# Fitting a minibinder to a rattlesnake metalloproteinase

A protease cleft is a chemically mixed surface, with charged groups, exposed backbone and nonpolar side chains close together. A binder has to match its shape while replacing the hydrogen bonds of the water it displaces. The target here is the peptidase M12B domain of zinc metalloproteinase-disintegrin-like 3a from Crotalus adamanteus.

Target sequence: RYVELVIVADHGMFTKYNRNLTEVKTWVYEIVNTLNEIYRYLYIRVALVGLEIWSDGDLSNVTLSSGNTLDSFGEWRKRDLLRRKRHDNAQLLTAIDFSGNTIGRASIANMCDPKYSTGIVQDHSPINLLVAVTMAHEMGHNLGLHHDGKSCTCGDYICIMNATLSHQHSKYFSNCSYNQYWDYINTYTPKCILNEP

Starting 73-residue minibinder: MDEGEVQSLQIQFMVLAAMKEMSLEEALKYAENFRPLMTDEQFEELKKSIRRAFRIDSKTFKALLRGEKLKIE

Here is the predicted structure of the unmutated complex.
């Protein structure tokens, strides 16, 4: 299975990285490399088929409300990006500091949906791994994964779908995530991820 | 050094930056002690991560270091 991913870096990201396109691109490529390490456990390859950097200003509303930011990004993705570029999923990487100590948001079980196959991820850490884990978490929601409960384990580690971030967050999905992914695939059969990029 | 050891070191420098325990210049000087323990590529990545840590005014990351919960929704 393949997820054809577009990452969008908002205007805040562009300015945060000194308006340096190469620096933003390098940061994103490191994230995608980590996404592929993480998603090997689910037999998914992540293909970065586009990287859009909003150098001239945001093209969707990016606000302190993660809910409003996600909704606006999904609507823009449906209306604009999806018309220009075939892809399965889109993730907004933003420099904004969302209210409520929230660092990411996505809706559940909507991979391939024109509006809802999206997530938003705050660039909350200078440690690339922690941002990558956050994006993997949001893509996981799109793939039908819920937050881990007490019975969920990936050994002695903090798993990808934990509801809160830890410095000790691992690159591992829990046993619950594994089962939820296969339940999602068997129930909904999101056809857009069955094609090779 | 392996990848896990390099990442642990990056976290240590982030703590130093967030708590204002070193200047950037001091942090880069201190990092030189680790040059013999890693490849040139690893060392360049360490320096990049240190510069990023001192550049980022990350209220969110400081909250994590204080033990506050960062929600991934």
């Amino acid at each position: 299975r393949y997820v054809e991913l577009v990452i969008v870096a908002d205007h805040g990201m562009f300015t945060k990285y000194n308006r340096n396109l190469t620096e933003v691109k390098t940061w994103v490529y490191e994230i995608v490399n980590t996404l592929n390490e993480i998603y090997r456990y689910l037999y998914i390859r992540v293909a970065l088929v586009g990287l859009e950097i909003w150098s001239d200003g945001d093209l969707s509303n990016v606000t302190l409300s993660s809910g409003n930011t996600l909704d606006s990004f999904g609507e823009w993705r449906k209306r604009d990006l999806l018309r220009r570029k075939r892809h399965d999923n889109a993730q907004l990487l933003t420099a904004i500091d969302f209210s409520g100590n929230t660092i990411g948001r996505a809706s559940i079980a909507n991979m391939c949906d024109p509006k809802y196959s999206t997530g938003i991820v705050q660039d909350h850490s200078p440690i690339n791994l922690l941002v990558a884990v956050t994006m993997a978490h949001e893509m996981g929601h799109n793939l039908g994964l819920h937050h881990d409960g007490k019975s969920c384990t990936c050994g002695d580690y903090i798993c990808i779908m934990n509801a809160t971030l830890s410095h000790q967050h691992s690159k591992y999905f829990s046993n619950c995530s594994y089962n939820q992914y296969w339940d999602y695939i068997n129930t909904y059969t999101p056809k857009c991820i069955l094609n090779e990029p | 050094m392996d990848e896990g050891e390099v990442q642990s070191l990056q976290i240590q420098f982030m703590v130093l930056a967030a708590m204002k325990e070193m200047s950037l210049e001091e942090a880069l000087k201190y990092a030189e002690n680790f040059r013999p323990l890693m490849t040139d590529e690893q060392f360049e990545e360490l320096k990049k991560s240190i510069r990023r840590a001192f550049r980022i005014d990350s209220k969110t990351f400081k909250a994590l270091l204080r033990g506050e919960k960062l929600k991934i929704e």

Every structure and binding outcome below is computed, and none has been measured. Each mutant is compared with the parent sequence, meaning the best design so far, and mutations always refer to the binder. The starting design has no reliably predicted position on the target.

## 1. R52L

R52L, in helix 3, is predicted to leave binding about the same. It trades a positive charge for a nonpolar side chain, but neither version docks convincingly, so there are no contacts to compare. The parent sequence keeps arginine.

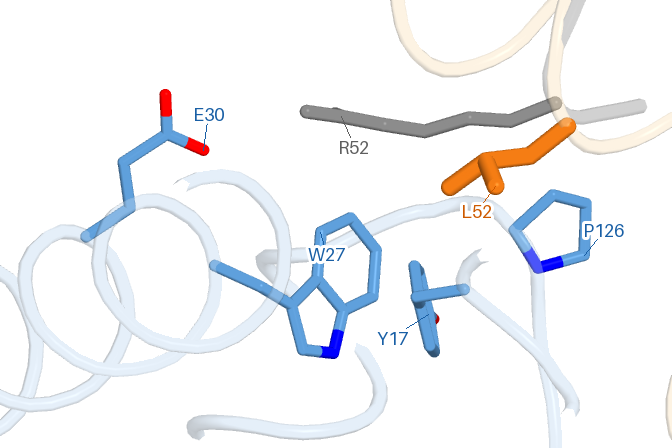
R52L near target Y17, W27, E30 and P126, with the old side chain gray, the new one orange and target residues blue. Here and below, any dashes link polar atoms that lie close in one sampled model; the description keeps to bonds found in a majority of the models.

## 2. E73V

E73V makes no appreciable difference to predicted binding and is set aside. Valine removes an acidic side chain from the binder's last residue, and the binder's placement remains uncertain.

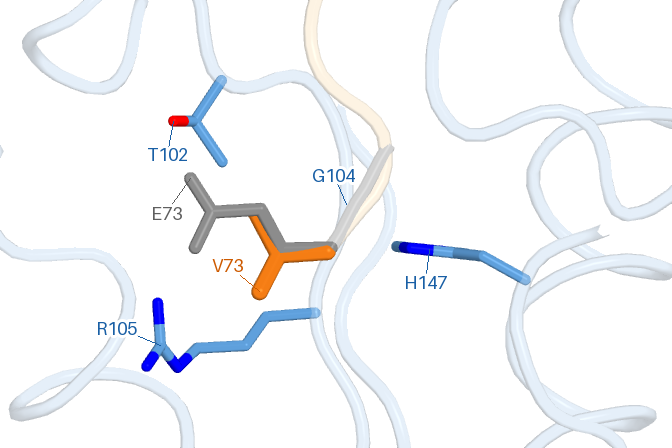
E73V with target T102, G104, R105 and H147.

## 3. K71Y and I72Q

Together, K71Y and I72Q are predicted to weaken binding, so both are dropped. The binder's tail loses a charge at one position and becomes more polar at the next. Without a trustworthy pose, neither change can be singled out.

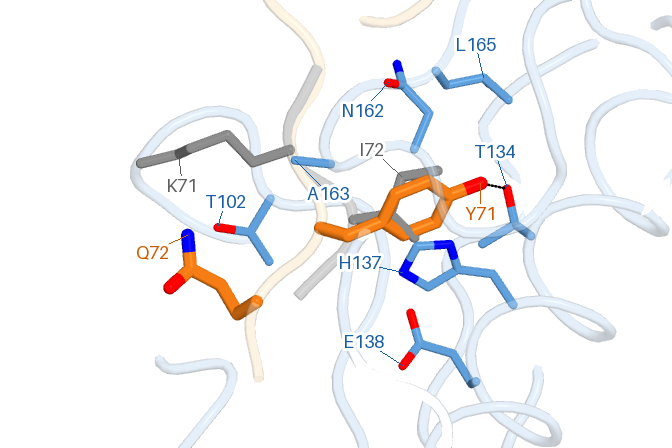
K71Y and I72Q among target residues including T102, T134, H137 and L165.

## 4. I11Y and I72Q

Pairing I11Y in helix 1 with I72Q leaves predicted binding roughly level, and neither is kept. Two isoleucines give way to side chains that can hydrogen bond, but no dependable interface emerges.

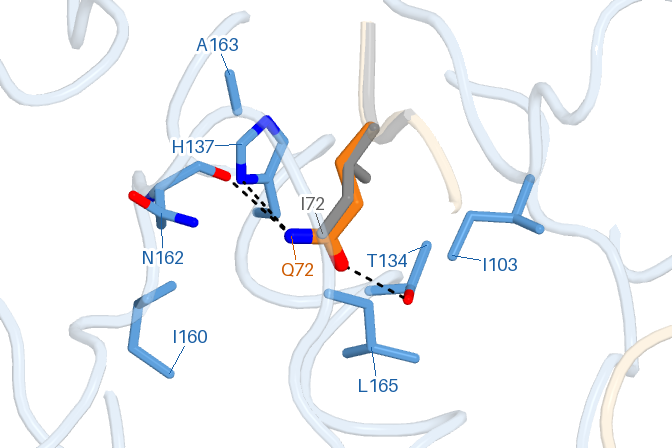
I72Q with target residues including I103, T134, H137 and L165.

## 5. E68Y

E68Y is predicted to weaken binding slightly and is discarded. An aromatic ring replaces a carboxylate in the binder's final loop, and the docking is too uncertain to explain the loss.

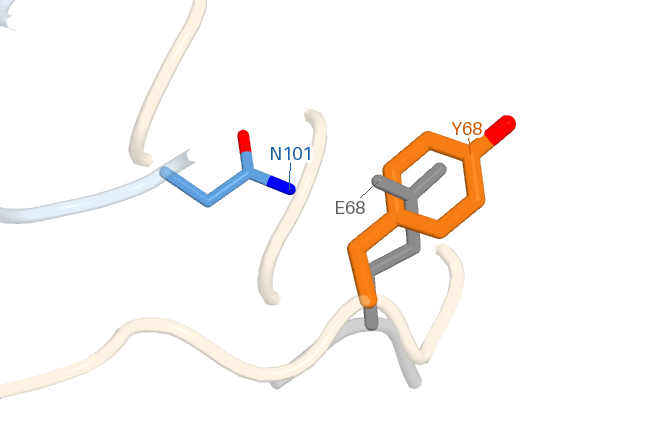
E68Y beside target N101.

## 6. E3D

E3D is predicted to strengthen binding slightly, and this mutant becomes the parent sequence. Aspartate keeps the negative charge near the binder's N terminus on a shorter side chain. The binder now has a pose that can be interpreted, although D3 makes no consistent target contact to account for the gain.

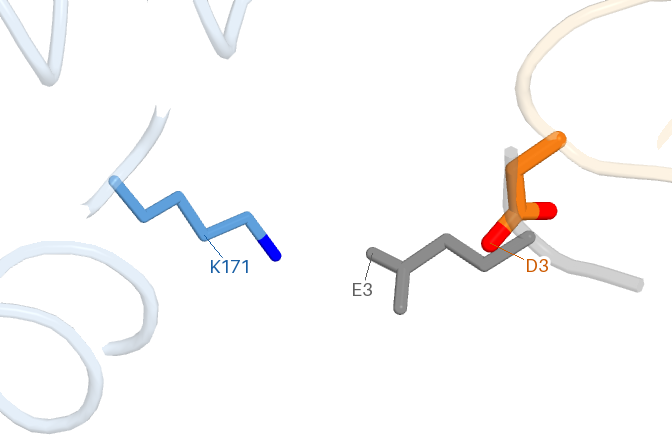
E3D with target K171.

## 7. S58K

With S58K, binding is predicted to weaken, so serine stays. This small loop residue lightly brushes target D97 and Q122, whereas the lysine mutant has no reliable placement. A long side chain may be hard to accommodate here, even near an acid.

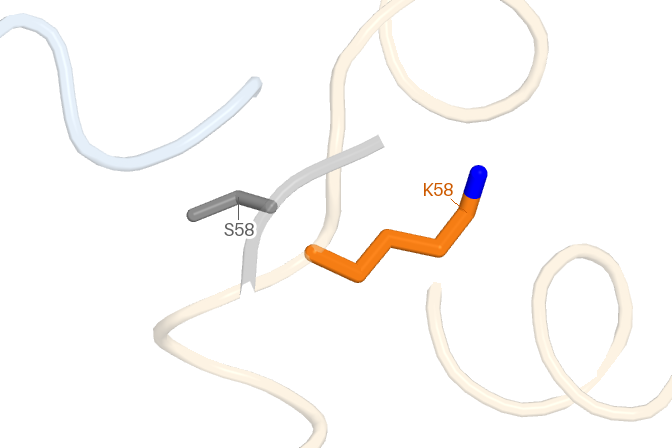
S58K with the old binder laid onto the new pose and no target residue close enough to draw.

## 8. T60R

T60R, in helix 4, is predicted to weaken binding and is not retained. Threonine hydrogen bonds to target D97 and rests against Q122. Arginine could in principle pair with that aspartate, but the docking becomes uncertain, perhaps because its long, charged side chain fits poorly.

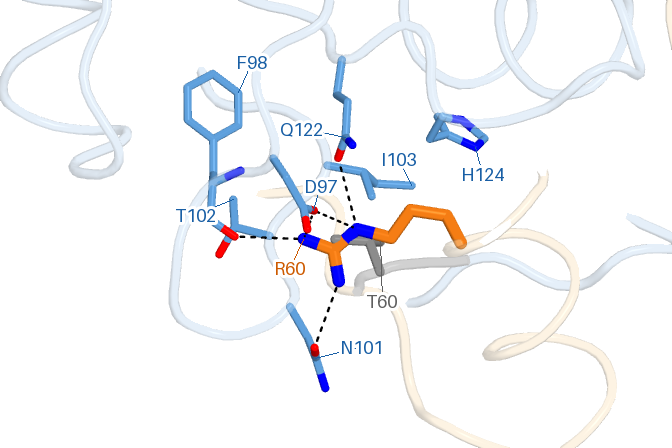
T60R among target residues including D97, Q122 and H124.

## 9. K69H

Predicted binding is essentially unchanged by K69H, and lysine stays. Either loop residue lies against target T164, suggesting that this contact does not need lysine's charge. Elsewhere, binder D3 and R52 gain salt bridges while binder K59 and T60 lose hydrogen bonds to target D97.

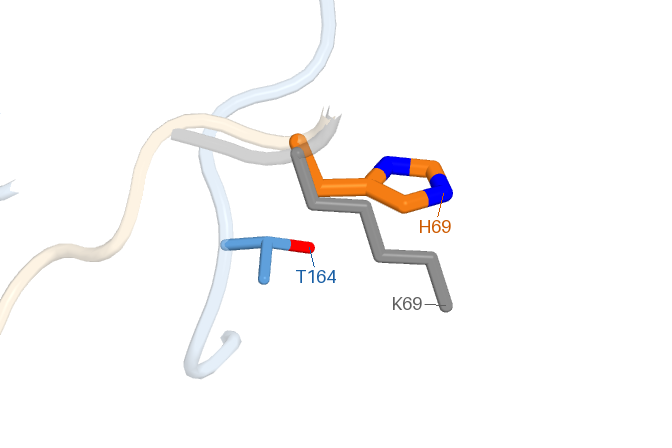
K69H beside target T164.

## 10. T60H

T60H is predicted to be about neutral for binding and is not adopted. Histidine preserves the hydrogen bond to target D97, adds one to Q122 and touches H124. Extra polar contacts need not help, since the groups forming them must first shed water.

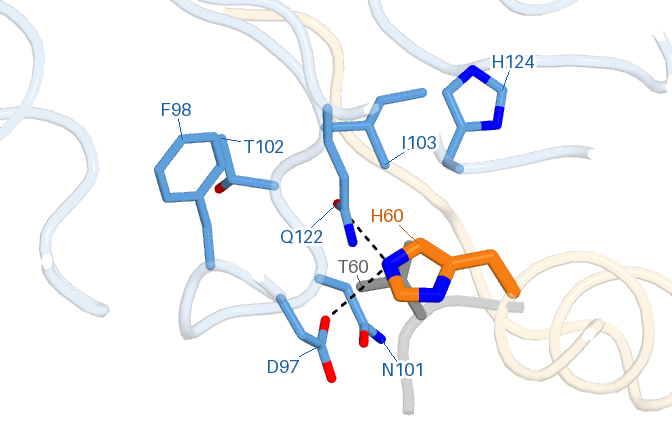
T60H with target residues including D97, Q122 and H124.

## 11. T60A and K71I

Combining T60A with K71I has little effect on predicted binding, and the parent sequence stands. Alanine gives up the hydrogen bond to target D97. Isoleucine loses lysine's hydrogen bond to the backbone of target G100 but retains the main-chain pairing with N101 and I103. Both side-chain bonds therefore look dispensable, although the mutations could be offsetting each other.

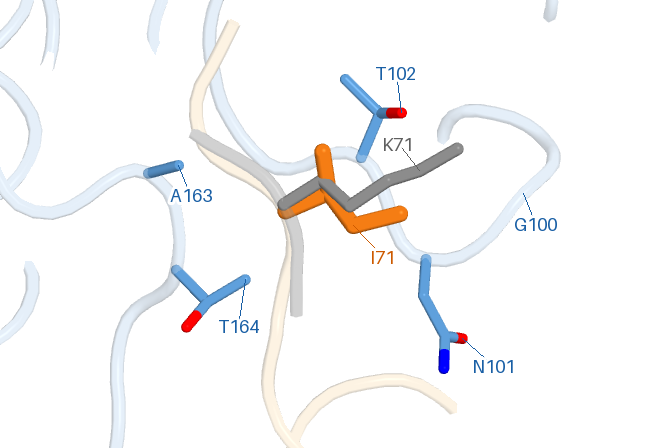
K71I with target G100, N101, T102, A163 and T164.

## 12. I72F

I72F is predicted to strengthen binding greatly and joins E3D in the parent sequence. Isoleucine already contacts target I103, T164, L165 and H137, a histidine of the zinc-binding motif. Phenylalanine keeps these neighbours and also presses against T134 and A163. Its backbone still pairs with target A163, though hydrogen bonds to H137 and H147 disappear.

The larger ring probably fills this pocket more completely. Distant contacts change too, with binder M1 reaching target S170, K171 and Y172, so the gain may not be entirely local.

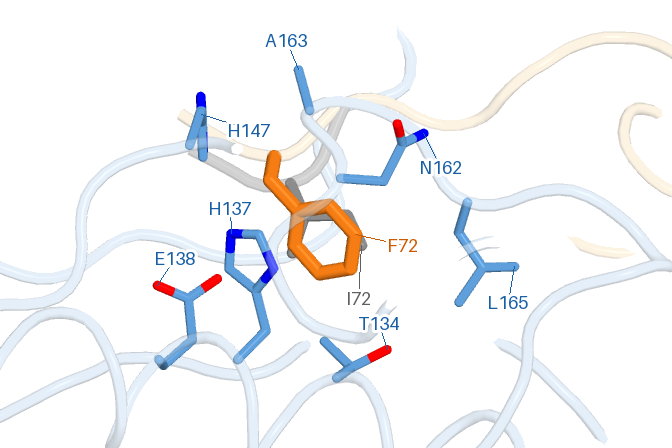
I72F among target residues including T134, H137, A163 and L165.

## 13. E5F

E5F, in helix 1, is predicted to weaken binding sharply, and the mutant is rejected. Glutamate forms a salt bridge with target K171, which phenylalanine cannot do. That bridge may matter in this parent sequence, but the mutant cannot be placed well enough to establish a cause.

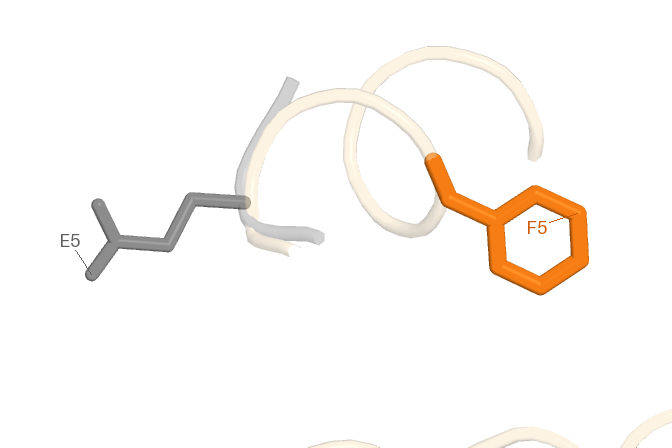
E5F with the old binder overlaid on the new pose and no target residue near enough to show.

## 14. F13K

F13K is predicted to weaken binding greatly, so phenylalanine stays. Its ring projects from helix 1 against target I127, L130 and H167, and with lysine the binder loses its defined pose. A charged group is probably a poor substitute on this largely nonpolar patch.

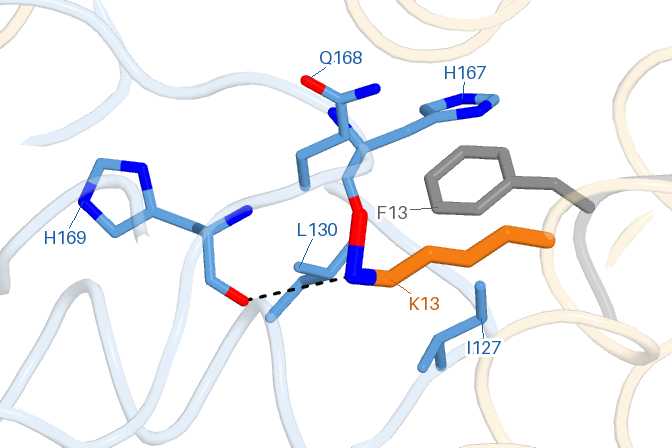
F13K with target I127, L130, H167, Q168 and H169.

## 15. E5F and E45R

E5F and E45R together are predicted to strengthen binding by a large margin, and both enter the parent sequence. Binder position 5 exchanges its salt bridge for broad contact with target T34, L129, V133, S170 and K171. In helix 3, binder E45 sits near the like charge of target E30; arginine removes that pairing and leans on target L129.

This mutant differs from mutant 13 only by E45R, so that mutation makes the difference when F5 is present. Relieving the repulsion plausibly lets the ring settle against the target. E45R is never tested alone, leaving the contribution of F5 unknown.

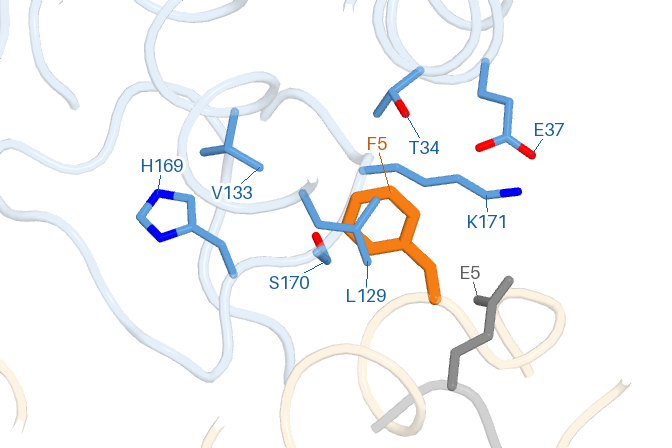
E5F with target residues including T34, L129, V133, S170 and K171.

## 16. K48R

K48R leaves predicted binding much as it is and is not carried forward. Both side chains reach from helix 3 to form a salt bridge with target E30, suggesting that charge matters more here than shape.

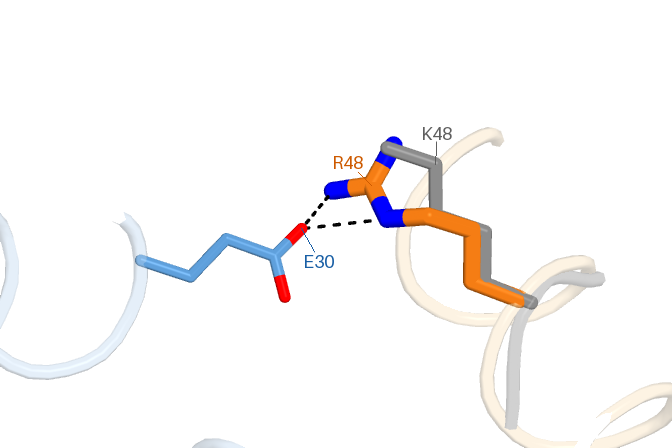
K48R beside target E30.

## 17. T60H

In the current parent sequence, T60H is again predicted to make little difference to binding. Threonine hydrogen bonds to target D97 and Q122, while histidine keeps the Q122 bond and rests against D97 and N101. The exchange appears even, and threonine remains.

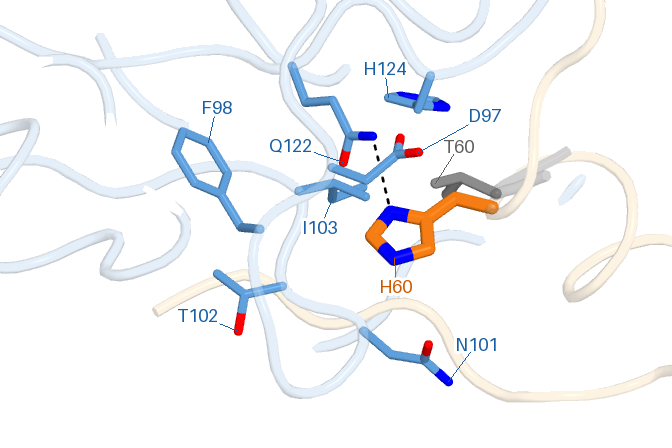
T60H among target residues including D97, N101 and Q122.

## 18. F61Y

F61Y, in helix 4, is predicted to weaken binding severely and is rejected. Phenylalanine lies across target S125, P126 and I127 while its backbone pairs with H124. Tyrosine holds no lasting target contact, and the binder shifts, separating its F5 from target T34 and L129. The added hydroxyl may lack room or a hydrogen-bond partner.

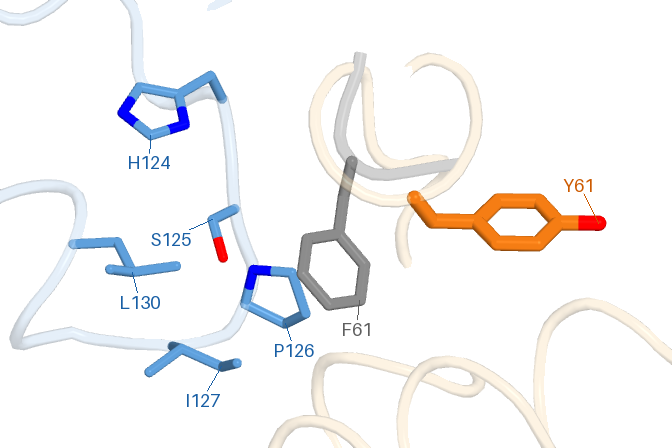
F61Y with target H124, S125, P126, I127 and L130.

## The final design and what the target favors

The best design is mutant 15, carrying E3D, E5F, E45R and I72F. It has a confidently modelled interface and is predicted to bind far more strongly than the start.

Final sequence: MDDGFVQSLQIQFMVLAAMKEMSLEEALKYAENFRPLMTDEQFERLKKSIRRAFRIDSKTFKALLRGEKLKFE

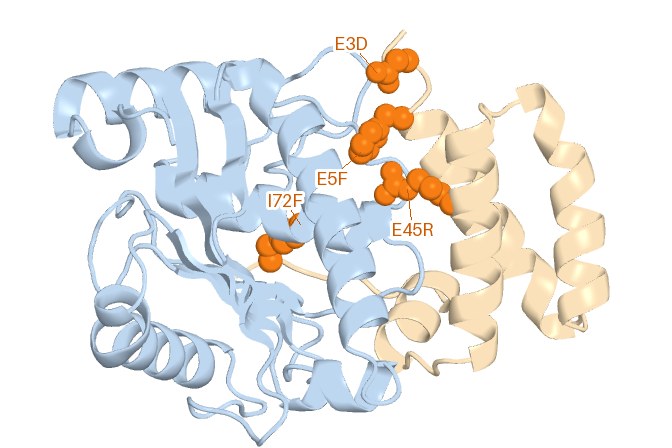
The whole final complex, with the target pale blue, the binder pale orange and side chains that differ from the start as orange spheres.

The predictions favor aromatic side chains at several separate patches. Binder F72 occupies the pocket beside target H137, while main-chain hydrogen bonds from binder residues 70 to 73 hold the tail along the cleft. Binder F13 and F61 cover the surface around target I127, and F5 lies by target L129 and V133, though it is favored only in the company of R45.

Near target E30, the favored design presents positive charge: arginine at binder positions 45 and 52, and either lysine or arginine at 48. Aspartate is slightly preferred at position 3 and ends up paired with target K171. Positions 60 and 69 are more forgiving, each accepting histidine without a predicted gain.

The predictions argue against lysine at binder positions 13 or 58, arginine at 60, tyrosine at 61, and phenylalanine at 5 while glutamate remains at 45.